# Substitutions in a nanobody designed against a quinoa glutathione transferase

The starting design was a 116-residue nanobody set against a largely helical surface of a glutathione transferase from Chenopodium quinoa.

Target sequence: MANIVVWMEVKAHRFDPIATKLIHELLFTDFFGKEIDNAFVEENEAQLAKVLDVYKARLAMSKYLACKYFTLADLDHMPALQYLMRTKVKQLIDERPHVSAWCKDGLTRLAWEKVWALQEKRLKWLN

Starting nanobody: QVQLVESGGGLVQPRGSLRLSCAASGFTFSDASMSWYRQAPGKEREMVSTIYINNGRTNYSDSVKGRFTISRDNAKNTVYLHMNSLKPEDTAVYYCNAKTLFLSPWGQGTQVTVSS

Computed backbone of the complex, before any changes:
């Protein structure tokens, strides 16, 4: 319980602010033919890389963030990770093998695939 | 329940000003990029302005740049469109849109009419 809460707080305070900024800039900003702010993206990619290095160190010692089995602390990341893997940010995850394996494990779970299939239809409708 | 409610439309003279408001509920407002669209009679809906979650970065269509200002108040879950130097061609129904990771809801719209 305590480890799950700790990693959900890490997600909320360190991961989410950066991930949300990147998703909105890379996927949600193509209005009026406007260019992506590359300096903003590079800054947030560098910050995300530092966060992913913390995750890398943890996931080298444990298959999942909070403990040896999949918990809410891992599941909480899947919505943002699904979007990020569709952007150039995917490279930051793929170059960290333990983080990449953790990400693919979560994103390929049957229950998550069902949720994402519904969300993907909504995304295509909105785009 | 997710909801966006626009207000502040009305009849105004050319070169006049209006402030539109869009009150949001049912989602985490601070995680949403907020946009104003408009649709004039017989025309397609067009984007007017967007305010992103990234430190208040904003974008405007060329037709309104310099005349309209978008702003947001996250404490009130509200986005605003300050419209100055209004022209007859600004006459339209103005719609609020939010974009989140899961949903992109629309408001019902508010009519703005600019007539001499």

Numbering is sequential along each chain, not by an antibody scheme, and residues belong to the nanobody unless marked as the target's. Nothing was tested experimentally: all structures and effects on binding are model predictions.

CDR1 hydrogen-bonded to target His24, while CDR2 stretched from target Thr20 to Phe40. CDR3 placed Leu101 among target Ile23, Phe28 and Tyr83, and framework Met47 rested against target Phe32.

## S33Q+N59W+F102Y

Ser33 hydrogen-bonded to target His24, Asn59 touched target Lys34, and Phe102 lay against target Pro79 with a backbone hydrogen bond to target Gln119. The predicted effect of enlarging all three was negative. No reliable binding geometry emerged, and responsibility could not be assigned to one substitution.

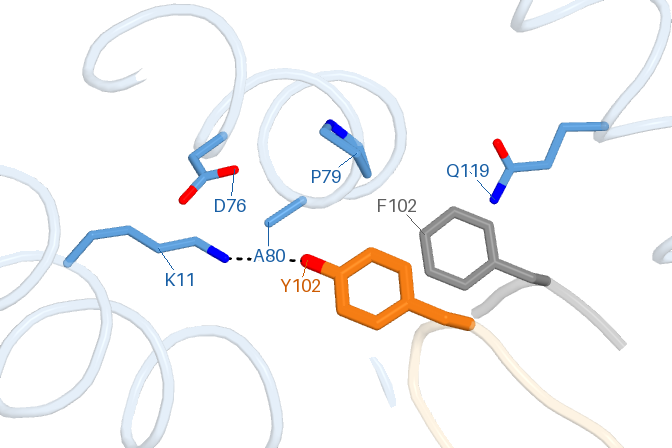
F102Y near target Pro79, Ala80 and Gln119, with the old side chain gray, the new one orange and target residues blue. Each close-up shows one of several predicted models, with close polar atoms joined by dashes; only those that persist from model to model count as bonds in the text.

## N54R

Asn54 in CDR2 contacted target Phe40. Arginine here was predicted to weaken binding, and the variant could not be placed with confidence. A long cation may be poorly suited to a site near target Lys21, despite the neighbouring target Glu25.

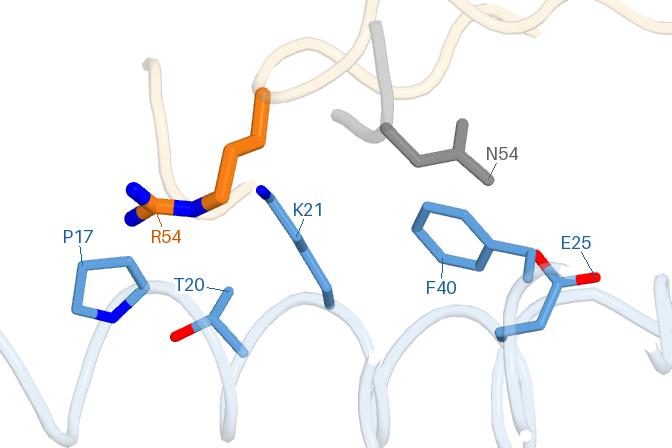
N54R laid onto the earlier pose, near target Lys21, Glu25 and Phe40.

## I53V+K99E+S104G

Ile53 touched target Thr20 and His24, Lys99 met target Phe28 and hydrogen-bonded to target Asn127, and Ser104 touched target Leu126. The combination was predicted to be deleterious. Its placement was uncertain, and the charge reversal could not be separated from the two truncations.

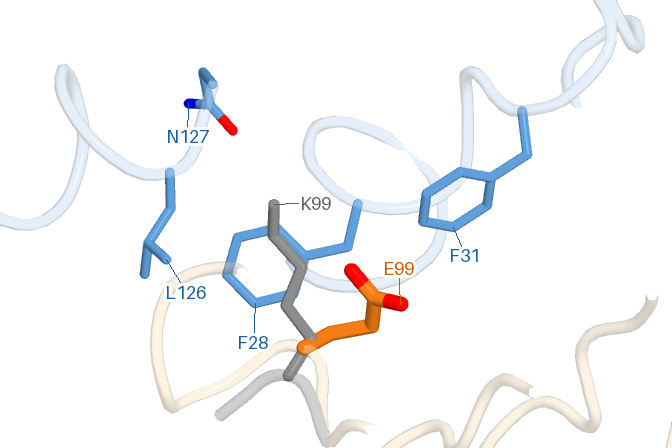
K99E laid onto the earlier pose, near target Phe28, Phe31 and Asn127.

## R57L

Arg57 in CDR2 formed a salt bridge with target Glu25 and a hydrogen bond to the backbone of target Glu35. Leucine came out behind in the prediction, with no dependable pose. It can make neither interaction, which probably left this acidic patch without a partner.

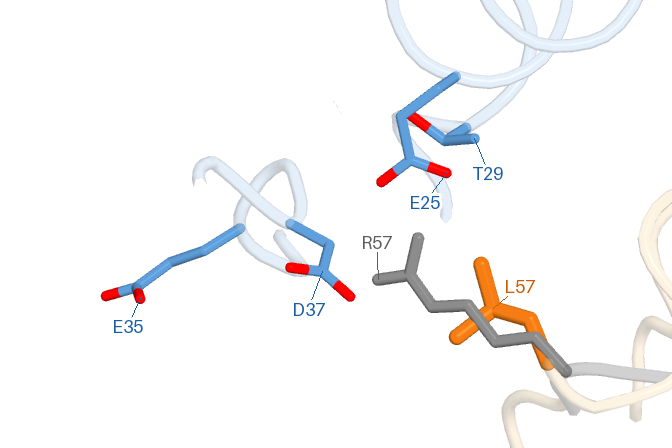
R57L laid onto the earlier pose, near target Glu25, Glu35 and Asp37.

## N54Y+N55G+N59Q

In CDR2, Asn54 touched target Phe40, Asn55 had no persistent contact, and Asn59 touched target Lys34. Together these substitutions were predicted to strengthen binding, and the variant became the running best.

Tyr54 contacted target Lys21, Glu25 and Phe40, hydrogen-bonding to both the side chain and backbone of that glutamate. Gln59 added a hydrogen bond to the backbone of target Glu35, Tyr52 gained one to target Thr29, and Gly55 made no steady contact. The greater reach of tyrosine and glutamine plausibly helped, although neither was tested alone.

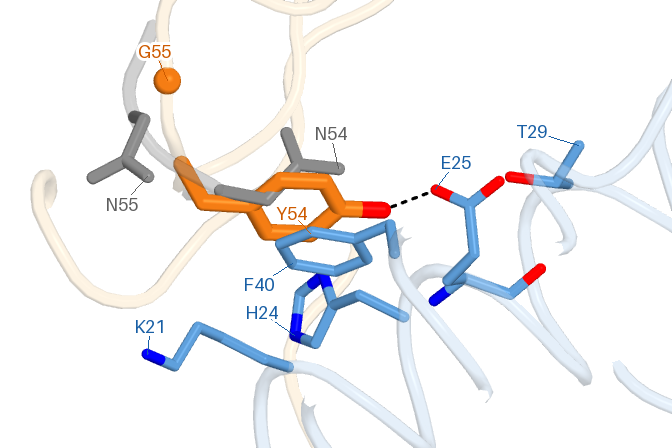
N54Y and N55G with target Lys21, Glu25 and Phe40.

## S35H+R57K+F102V

Ser35 grazed target Phe32, and Arg57 held target Glu25 and Glu35. Phe102 lay against target Pro79 and Gln119, its backbone hydrogen-bonding to target Gln119 and Arg122. The predicted effect was strongly negative, and no trustworthy complex was obtained. Lysine retains the charge but not arginine's hydrogen-bonding geometry, though either accompanying substitution could equally have been responsible.

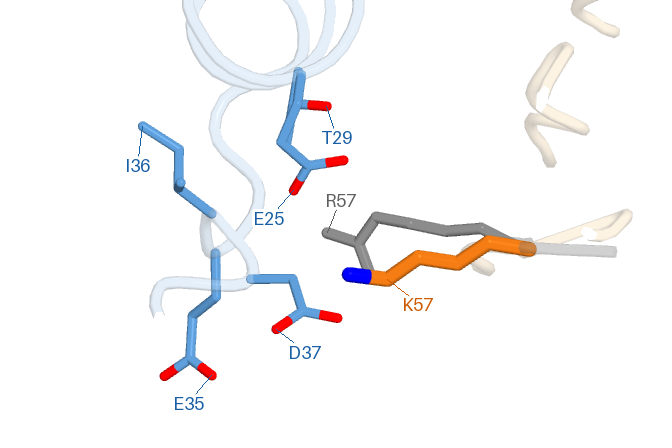
R57K laid onto the earlier pose, near target Glu25, Glu35 and Asp37.

## D31Y+Q59H+F102A

Asp31 lightly touched target His24, Gln59 engaged target Lys34 and Glu35, and Phe102 covered target Pro79 and Gln119. This variant was predicted to be highly damaging, and its binding mode was unresolved. Removing the ring at position 102 was one possible cause among three.

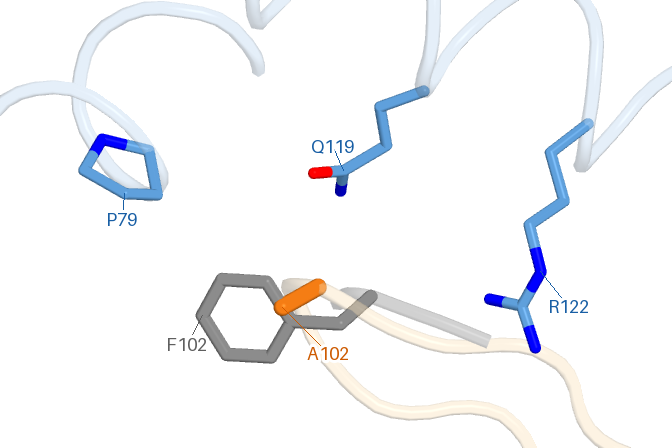
F102A with target Pro79, Gln119 and Arg122.

## I53P

Ile53 in CDR2 rested against target Thr20 and His24. Proline came out far ahead in the prediction and entered the running best.

Pro53 kept both contacts. Ser33 and Tyr52 now reached target Phe32, and Tyr54 reached target Pro17, although Tyr54 lost its hydrogen bonds to target Glu25 and Tyr52 its packing against target Thr29. Proline restricts the backbone and may have held the loop in a better-fitting shape. The lost hydrogen bonds were apparently dispensable.

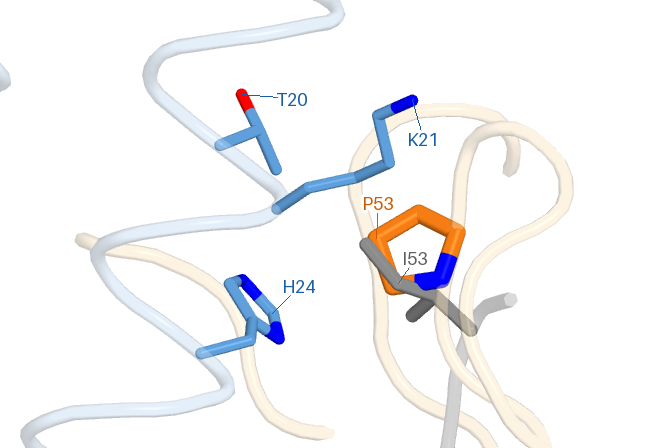
I53P with target Thr20, Lys21 and His24.

## K99S

Lys99 in CDR3 now lay against target Phe28, Phe31 and Phe32. Serine was predicted to weaken binding greatly, and the model settled on no clear pose. Lysine offers aromatic rings a long aliphatic stem and a terminal cation, and serine's lack of both may explain the result.

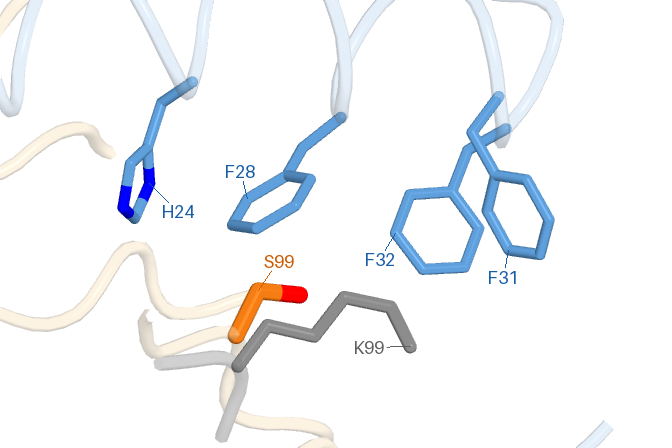
K99S with target Phe28, Phe31 and Phe32.

## A32Y

Ala32 in CDR1 made only marginal contact with target His24. Tyrosine was predicted to be strongly deleterious.

The ring reached target Thr20 and His24, but the pose shifted. Tyr54 regained target Glu25 and Phe40 and Gln59 met target Asp30, while Ser33 and Thr50 left target Phe32 and Tyr52 lost its hydrogen bond to target Thr29. The added bulk probably displaced the nanobody from more valuable contacts.

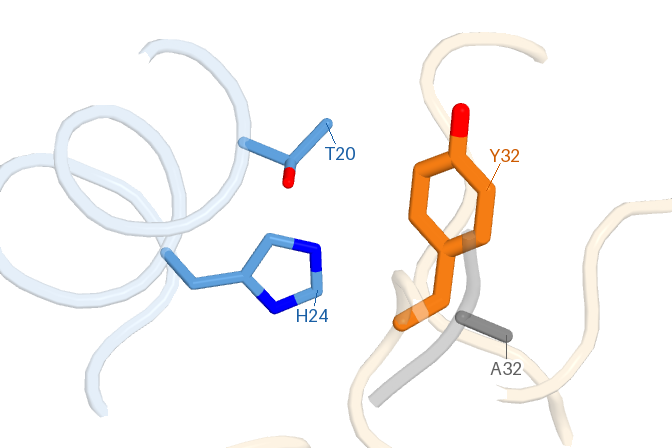
A32Y with target Thr20 and His24.

## G56T

Gly56 in CDR2 had no lasting contact with the target. Threonine was predicted to be beneficial and was carried into the running best. It made no steady contact either, so the contacts did not explain the gain; reduced loop flexibility is one possibility.

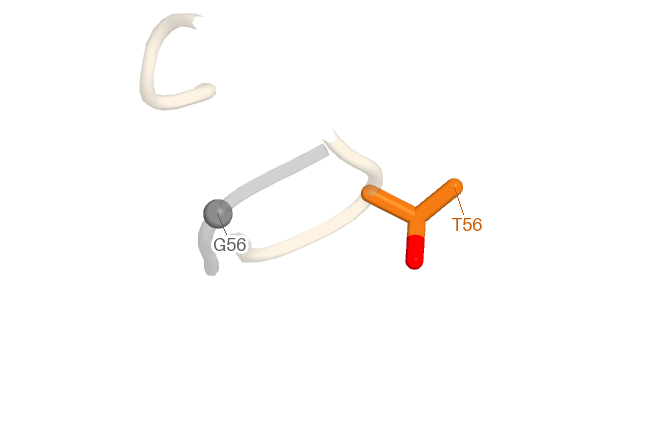
G56T with the old binder laid onto the new pose and no target residue close enough to draw.

## T50M

Thr50 in CDR2 sat against target Phe32. The methionine variant fell far behind in the prediction.

Met50 merely brushed target Thr29. Ser33 exchanged packing against target Phe32 for His24, and Tyr52 gained target Glu25. Hydrogen bonds from the Asp31 backbone to target His24 and from Tyr37 to the backbone of target Phe31 disappeared. The longer side chain seemingly disrupted the close fit around target Phe32.

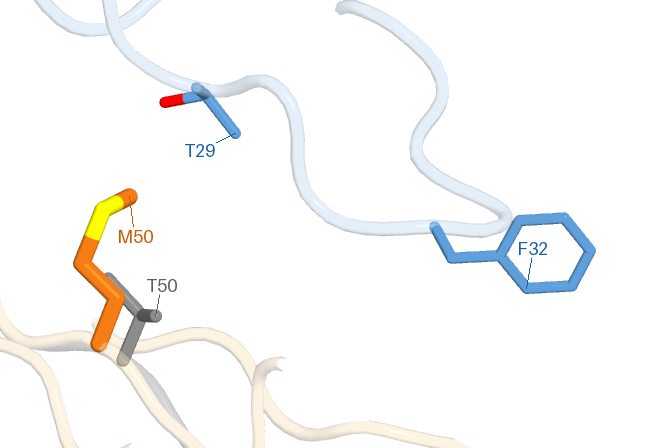
T50M with target Thr29 and Phe32.

## T100P

Thr100 in CDR3 only skimmed target Phe28. Proline had a large negative predicted effect.

Pro100 touched target Phe28 and Tyr83 lightly, but Leu101 lost target Pro79 and Phe102 lost its backbone hydrogen bond to target Gln119. Position 100 may therefore matter chiefly for positioning the next two residues.

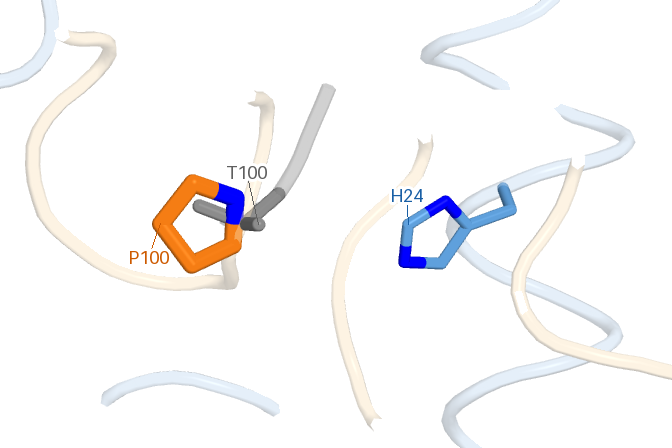
T100P with target His24.

## K99R

Lys99 spanned target Phe28, Phe31 and Phe32. Arginine was predicted to be very damaging despite conserving the charge. Of the three rings it retained only target Phe28, which Leu101 now also touched. The broad guanidinium group probably fitted the cluster less well, suggesting that shape mattered as well as charge.

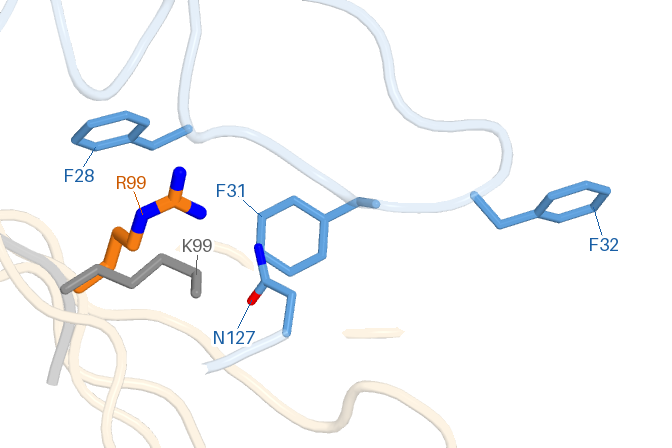
K99R with target Phe28, Phe31, Phe32 and Asn127.

## Y54N+Q59N+K99F

Tyr54 contacted target Pro17, Thr20 and Lys21, Gln59 touched target Lys34, and Lys99 occupied the target's phenylalanine cluster. Restoring both asparagines while introducing phenylalanine was predicted to weaken binding severely. The complex was poorly defined. The result agreed with earlier findings at these positions but isolated none of them.

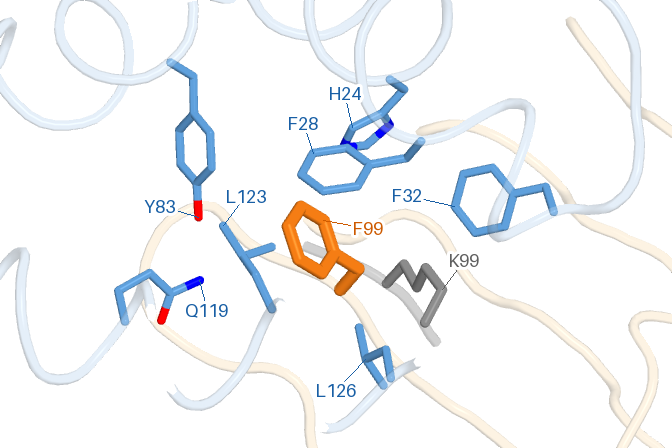
K99F with target Phe28, Phe32 and Tyr83.

## Y52L

Tyr52 in CDR2 lay against target His24 and Phe32 and hydrogen-bonded to target Thr29. The prediction put leucine far behind.

Leu52 kept only target His24. Although Gln59 gained target Thr29, Ser33 and Thr50 lost target Phe32, and Tyr37 lost its hydrogen bond to target Phe31. Tyrosine's ring and hydroxyl probably braced this whole region.

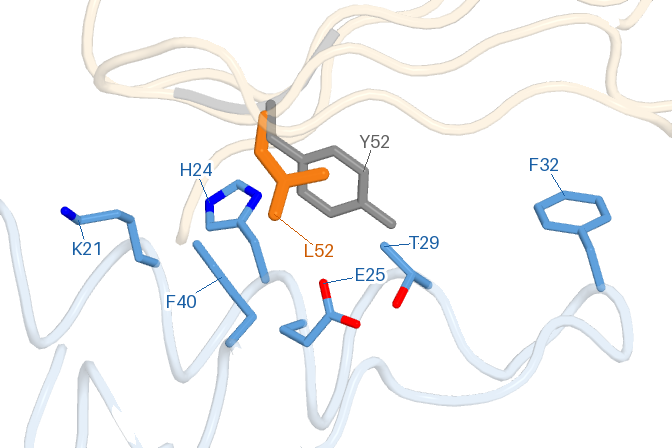
Y52L with target His24, Thr29 and Phe32.

## T100Y

Thr100 had only a glancing contact with target Phe28. Tyrosine was predicted to be strongly deleterious, and no credible pose was found. Like proline, it may have disturbed the arrangement of CDR3, in this case through bulk.

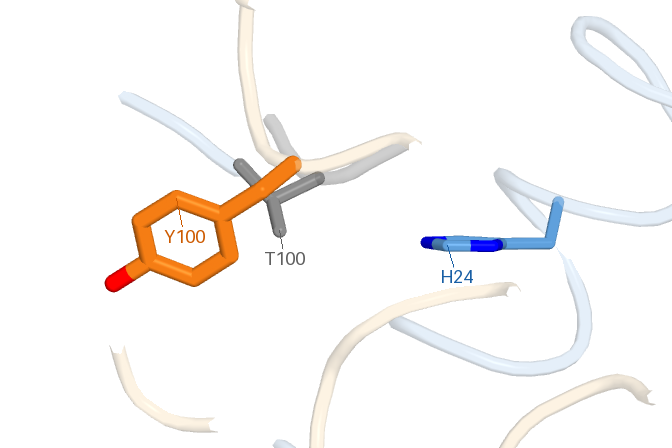
T100Y laid onto the earlier pose, near target His24.

## The final design

The best design overall carried I53P+N54Y+N55G+G56T+N59Q, all in CDR2. It came out far ahead of the start in the prediction, with a confidently modelled interface.

Final nanobody: QVQLVESGGGLVQPRGSLRLSCAASGFTFSDASMSWYRQAPGKEREMVSTIYPYGTRTQYSDSVKGRFTISRDNAKNTVYLHMNSLKPEDTAVYYCNAKTLFLSPWGQGTQVTVSS

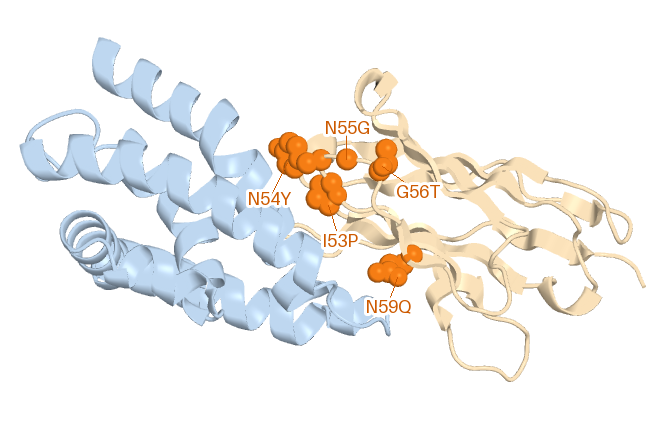
The final complex, with the target pale blue, the nanobody pale orange and side chains that differ from the start as orange spheres.

## What the predictions favor against this target

The predictions favored a close fit around target Phe28, Phe31 and Phe32: lysine at position 99, a compact threonine at 50 and tyrosine at 52, with Ser33, Tyr37 and Met47 alongside. Along the target helix from Pro17 to His24, they favored proline at 53, followed by Tyr54, which was introduced together with Gly55 and Gln59. Threonine was preferred to glycine at 56, and arginine to leucine at 57, where it finally formed salt bridges with target Glu25 and Asp37.

In CDR3, hydrophobic Leu101 and Phe102 covered the region around target Pro79 and supplied backbone hydrogen bonds to target Tyr83 and Gln119. Leu101 was never varied and Phe102 only in combinations, so their requirements remain less certain.

The predictions disfavored bulk at 32, 50 and 100, proline at 100, arginine at 54, leucine at 52, and either serine or arginine at 99. New contacts elsewhere did not compensate when packing against target Phe32 was lost.